# An antibody Fv against a Spo0A C-terminal domain protein

The surface covered by the binder consisted of helices and adjoining loops, with acidic side chains lying among hydrophobic ones. It belonged to a Lachnospiraceae protein containing the C-terminal domain of sporulation initiation factor Spo0A. All structures and outcomes described here were computed, not measured.

Target sequence: MTLEEVLMEVHYLKSYKGYPCLVSCVKRVVEDETRLCEIRKRVYLPVAEEQGIKLQNLEKNLRTVRDVFQMRGGIKMLEKHLGGKHEFFIYPRELIEALADCITNE

Starting Fv: VH: QVQLVESGGGVAQPGRSLRLSCAASGFEFSNYRMHWVRQAPGKGLEWVAGIRILGSRKYYTDSVKGRFTISRDNSRSTLYLDINSLRAEDTAVYYCARRSRSFGKYYFDLWGLGTLVTVSS VL: DIQVTQSPSSLSAFVGDRVTITCRASQGIGDRLNWYQQKPGRAPKLLISSASRLERGVPSRFTASGSGTHFTLTISSLQPEDFATYYCQQENFRGPSAFGGGTKVDIK

Predicted structure:
């Protein structure tokens, strides 16, 4: 399952400001999941540079992505693919990790 | 009661095949990723294989790829391990393990008592 | 692949002793390390998750700490029921998971 397919299930559109931010963050975690341990330094900062925006703006975009994803039933959708039960994401890092887990290729 | 019960172990000759089964009860089996972990006599734990909740994604340690097949039947709440081309080094107790269902957590929170596979000529 | 190395491989101590077991990861893994206890003839049991979180029902004499590449499990006052082998495990949403080689704890 691709990240695009996952985002389509919750109607998270490519035109949304957070889409390229989220995609780049998830890709970096799929490449090396230890980046989650220093996510601001090893994921957020490089992605902000890549996108030509300030770190503060990236983090704001990711918080908006988290909220939209949850509001559109994203957690229930992830439960269908990952199993388990989860109430809500406090931090965008949790969403990024869950998405990376969901799409990890075998 | 929440439990995992393995079966299907026994004595087998090299080159033969075995099917191990793990019956789950007391919880919703279809919500959990499941794994096999083995332990050779007097040795440490070795992760063998894992399977996601729909059974479409399967993971294997390198030493068993191509010989072992993990599968699940969610309607029967049963996990399987098909072991083909048995080798002496496959001699071990095989544990069924349930992976935590919490997002971002990947530890094994429920284990069976294991089933012994002995490969001898 | 991330590997974990556990030390010592075995130890013996008196009841009441403080015992410390070490696990090292081949690269930084944050707090993604768990500890299991296995008594002879039994299945492993989870003791510690997320490097330092005691699981429900685990005695408070067990503590664990660490992040990055260096992790420890400490039993502050060894009891007879703590005779077991202890394993660390590196977490990974992408299999395979790595177990340490184990530390056998014998009571003198």

Binder residues carry H: or L: for the heavy or light chain, each numbered sequentially; target residues have no prefix. Each variant was made from the incumbent, the best design so far, and compared with it.

## CDR-H2 and the light-chain loops

The variant H:I53Y + L:R32H was a poorer predicted binder than the starting design. H:Ile53 had rested against His81, Leu82 and Gly83, whereas tyrosine found no steady partner. L:Arg32 had touched Leu36 and formed a salt bridge with Glu97; histidine instead met Cys37 and hydrogen-bonded to Arg93. The pose shifted, giving H:Arg52 a hydrogen bond to Asn105 but breaking others to Gly84 and Cys102. Either the added bulk or the lost charge could have been responsible.

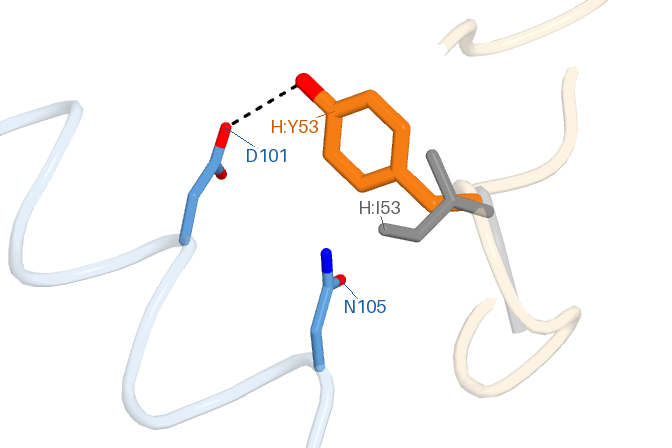
H:I53Y near Asp101 and Asn105, with the old binder laid onto the new pose, the old side chain gray, the new one orange and target residues blue. These views use one predicted model apiece and draw its polar contacts as dashes; a bond that most other predictions lack is treated as absent in the text.

With H:L54F + L:F93I, predicted affinity was far lower. H:Leu54 had made no steady contact, but L:Phe93 in CDR-L3 had lain against Val29, Glu33, Ala100, Asp101 and Thr104, its backbone hydrogen-bonded to Glu33. The variant could not be placed reliably on the target, so its contacts were unknown.

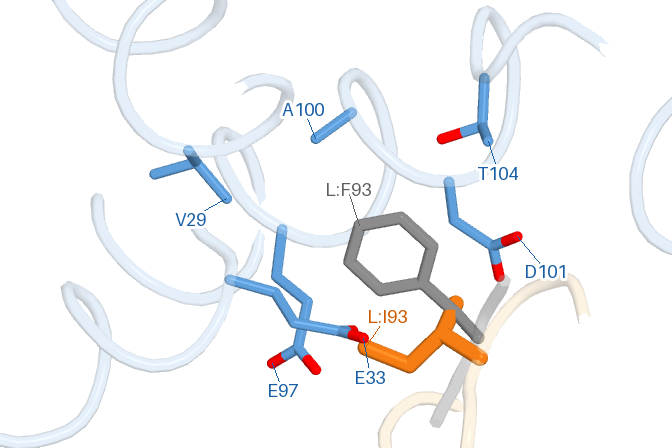
L:F93I laid onto the earlier pose, among Val29, Glu33, Ala100, Asp101 and Thr104.

L:F93L alone was predicted to bind far more weakly, and it too lacked a trustworthy pose. Leucine kept the hydrophobic character of phenylalanine, which suggested that the site between Val29 and Ala100 also required the breadth and flatness of a ring.

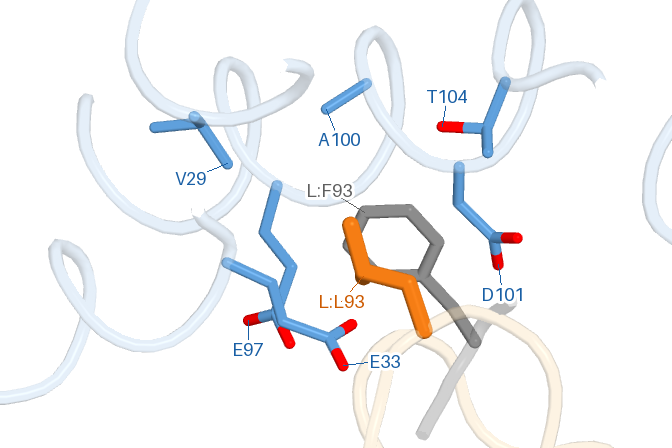
L:F93L beside Val29, Glu33, Ala100, Asp101 and Thr104.

## The target's loops and the edge near Glu33

H:N31D gave a better predicted binder and became the incumbent. Asparagine and aspartate at this CDR-H1 position made the same backbone-to-backbone hydrogen bond with Gly84, so the contacts did not explain the gain. The new negative charge may have suited a target loop bearing Lys85, although no salt bridge appeared.

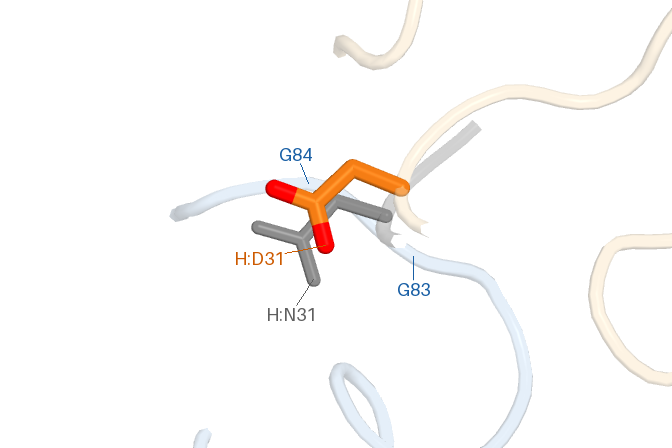
H:N31D next to Gly83 and Gly84.

Predicted affinity was lower for H:R57S + L:G30T. In CDR-H2, H:Arg57 had hydrogen-bonded to the backbone of Cys102 and Thr104, while the much shorter serine only grazed Asn105 and Glu106. L:Thr30 settled against Cys37, which glycine had scarcely reached, and a close approach between the like charges of L:Arg32 and Arg93 disappeared. The lost hydrogen bonds plausibly outweighed these apparent benefits, but neither substitution was tested alone.

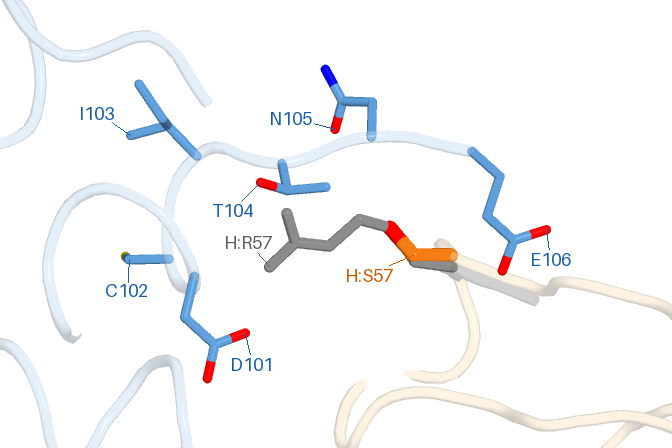
H:R57S along the target segment from Asp101 to Glu106.

H:R101G + L:N92T was predicted to bind more tightly, and both substitutions joined H:N31D in the incumbent. H:Arg101 in CDR-H3 had leaned on Gly84; glycine merely brushed Gly83, Gly84 and Lys85. L:Thr92 hydrogen-bonded to Glu33, against which the previous incumbent's asparagine had only packed. Removing a positive charge near Lys85 may have helped, as may presenting a hydroxyl to the carboxylate, but the contributions could not be separated.

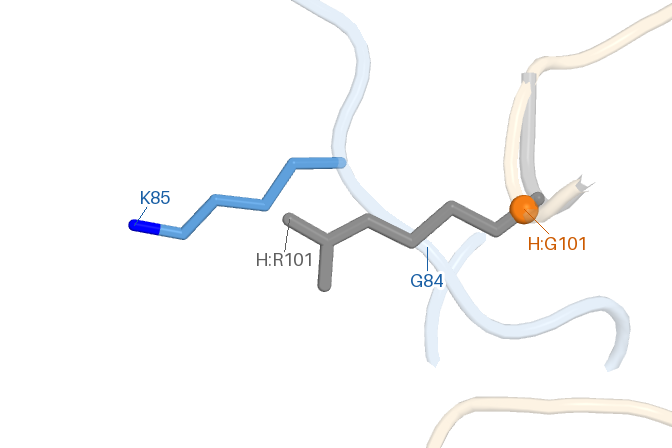
H:R101G beside Gly84 and Lys85.

## Around Asp101 and Glu33

H:L54E + L:F93Y was a poorer predicted binder than this new incumbent. Glutamate at H:54, like leucine, only skimmed Lys80. L:Tyr93 retained most of the ring's contacts but lost Val29 and the backbone hydrogen bond to Glu33. The added hydroxyl may have displaced the ring, though an effect of the glutamate could not be excluded.

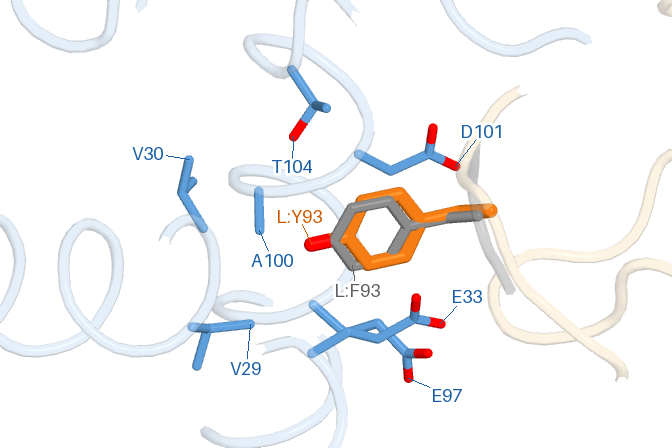
L:F93Y among Val29, Glu33, Ala100, Asp101 and Thr104.

The pair H:R33S + H:I53V lowered predicted affinity. H:Arg33 in CDR-H1 had formed a salt bridge with Asp101, whereas serine made only a glancing contact with Leu82. Valine preserved the packing of H:Ile53 against His81, Leu82 and Gly83. The missing salt bridge was therefore the likelier cause, although valine's smaller size might also have mattered.

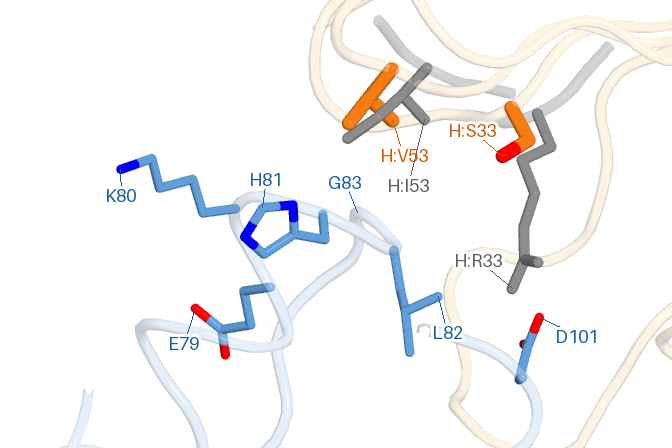
H:R33S + H:I53V with His81, Leu82, Gly83 and Asp101.

L:T92Y left predicted affinity about the same, and threonine was retained. Tyrosine exchanged the hydrogen bond to Glu33 for packing against Glu33 and Thr34, while the backbone of L:Arg94 gained a hydrogen bond to Glu33. The gains and losses appeared to balance.

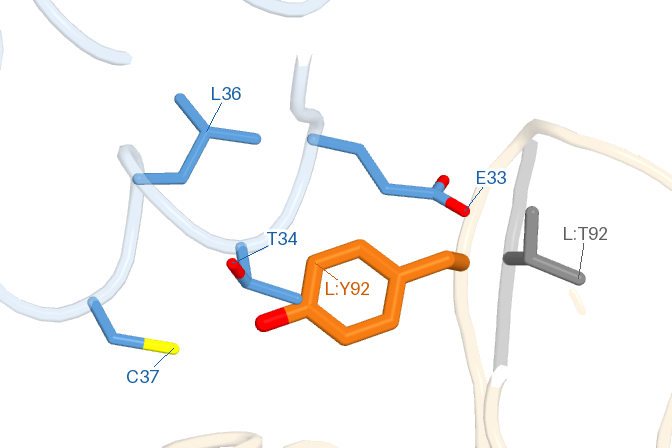
L:T92Y near Glu33, Thr34, Leu36 and Cys37.

L:F93Y + L:R94D was predicted to bind far more weakly. L:Arg94 had formed a salt bridge with Glu33, hydrogen-bonded to the Val30 backbone and rested on Thr104. Aspartate did none of this and brought its negative charge close to Asp101. Meanwhile L:Tyr93 lost Val29, Thr104 and the backbone bond to Glu33. The drop exceeded that of the earlier variant carrying L:F93Y, suggesting that charge reversal was costly on this acidic surface.

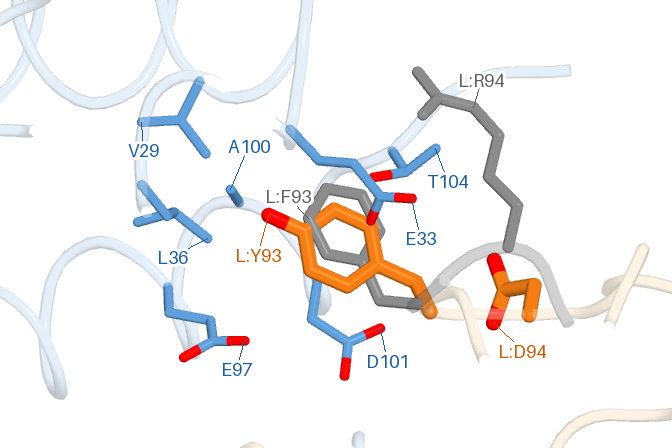
L:F93Y + L:R94D with Val29, Glu33, Ala100, Asp101 and Thr104.

## The aromatic residues of CDR-H3 and CDR-L3

H:F103K produced a far poorer predicted binder. H:Phe103 had nestled among Leu78, Glu79, Leu82, His86 and Phe89; with lysine, no dependable model of the complex emerged. A flexible, charged side chain was probably ill suited to this largely hydrophobic patch, where burial would strip away its water.

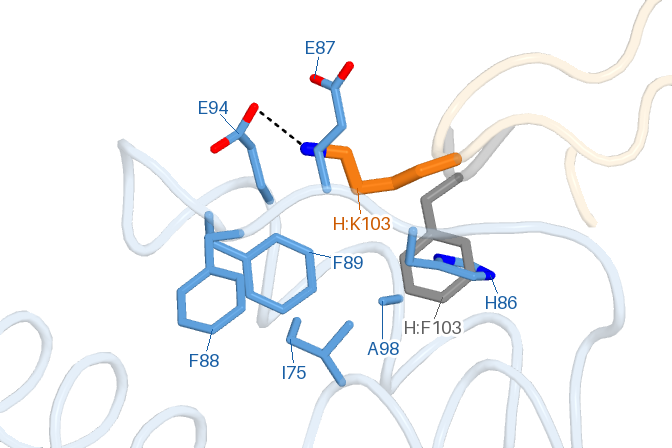
H:F103K near Ile75, His86, Phe89, Glu94 and Ala98.

For H:F103Y, predicted affinity was lower. Tyrosine still lay against Leu78, Leu82, His86 and Phe89, and replaced packing on Glu79 with a hydrogen bond to its backbone. That bond may not have repaid the cost of desolvating and accommodating the hydroxyl.

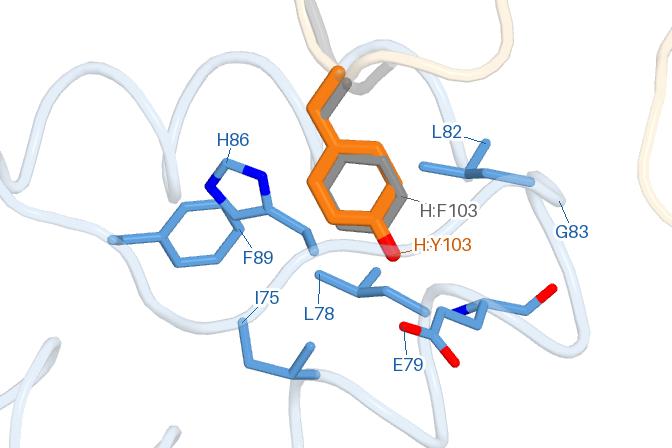
H:F103Y among Leu78, Glu79, Leu82, His86 and Phe89.

The variant L:F93W + L:R94S was predicted to bind more weakly. Tryptophan kept the phenylalanine's packing partners, added Leu36 and Glu97, and hydrogen-bonded to Thr104, though the backbone bond to Glu33 was lost. H:Arg57 also gained a hydrogen bond to Asn105. Serine, however, gave up the salt bridge and hydrogen bond of L:Arg94 for faint contacts with Glu33, Thr104 and Glu106. Losing the arginine may have outweighed the broader packing; the effect of tryptophan alone remained unknown.

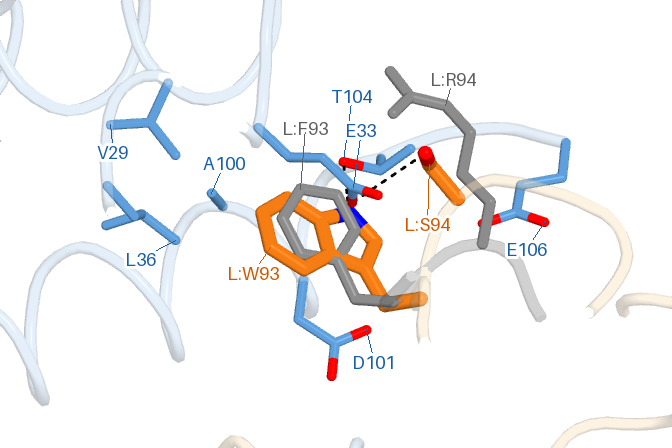
L:F93W + L:R94S with Val29, Glu33, Leu36, Asp101, Thr104 and Glu106.

H:Y106H was a poorer predicted binder. H:Tyr106 had hydrogen-bonded to Glu97, while histidine held no lasting contact with the target, presumably because it was too short to reach the carboxylate. A new contact between H:Phe103 and Ala98 did not make up the difference.

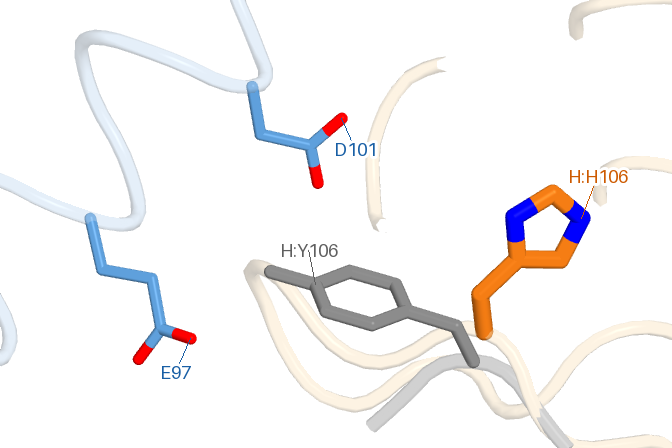
H:Y106H near Glu97 and Asp101.

With H:L54D + H:F103T, predicted affinity was lower. Aspartate at H:54 lost leucine's marginal contact with Lys80. H:Thr103 hydrogen-bonded to His86 and packed against Phe89 and Ala98, but no longer reached Leu78, Glu79 or Leu82. Reduced coverage of the hydrophobic patch was a reasonable explanation, though the aspartate may have contributed.

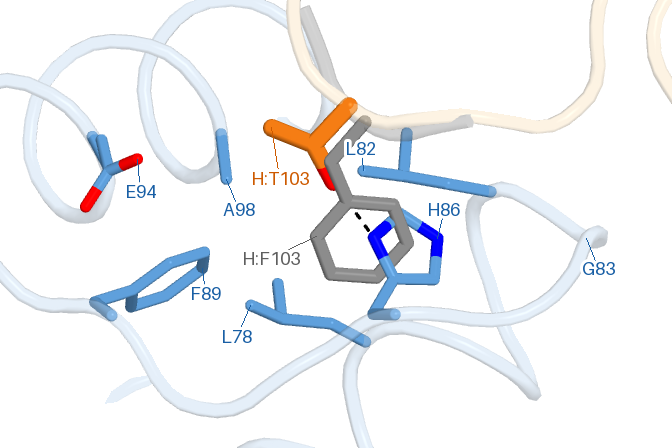
H:F103T with Leu78, Leu82, His86, Phe89 and Ala98.

## The interface as a whole

The best design carried H:N31D + H:R101G + L:N92T and was a far better predicted binder than the starting Fv. Its interface was modelled with confidence and included a salt bridge from H:Arg99 to Asp101 that had not been seen at the start.

Final Fv: VH: QVQLVESGGGVAQPGRSLRLSCAASGFEFSDYRMHWVRQAPGKGLEWVAGIRILGSRKYYTDSVKGRFTISRDNSRSTLYLDINSLRAEDTAVYYCARRSGSFGKYYFDLWGLGTLVTVSS VL: DIQVTQSPSSLSAFVGDRVTITCRASQGIGDRLNWYQQKPGRAPKLLISSASRLERGVPSRFTASGSGTHFTLTISSLQPEDFATYYCQQETFRGPSAFGGGTKVDIK

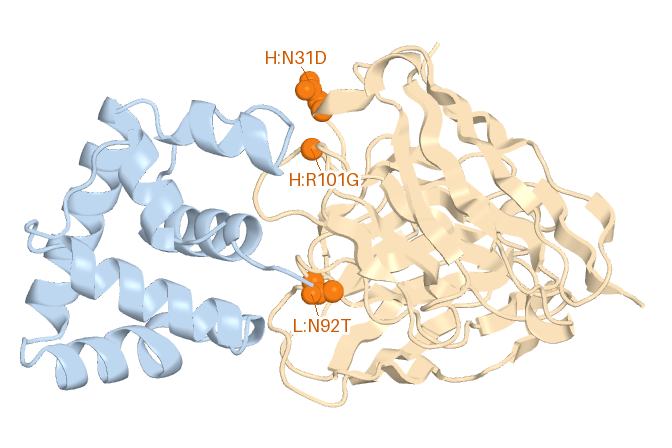
The final complex, with the target pale blue, the binder pale orange and side chains that differ from the start as orange spheres.

The predictions favored a binder resting on two phenylalanines: H:Phe103 against Leu78, Leu82 and Phe89, and L:Phe93 between Val29 and Ala100. Around them, positive charges and hydrogen-bond donors met the target's acids and backbone. H:Arg33, H:Arg52 and H:Arg99 converged on Asp101, L:Arg32 and H:Tyr106 engaged Glu97, L:Arg94 paired with Glu33, and H:Arg57 reached the backbone of Cys102 and Thr104.

Near the Gly84 loop, the favored combination was an aliphatic H:Ile53, an acidic H:Asp31 and a minimal H:Gly101, the last tested only together with L:Thr92. Position L:92 accepted threonine or tyrosine about equally. The predictions argued against aliphatic replacements at L:93, polar or charged groups at H:103, an acid at L:94, and shortening the side chains that reached the target's carboxylates and exposed backbone.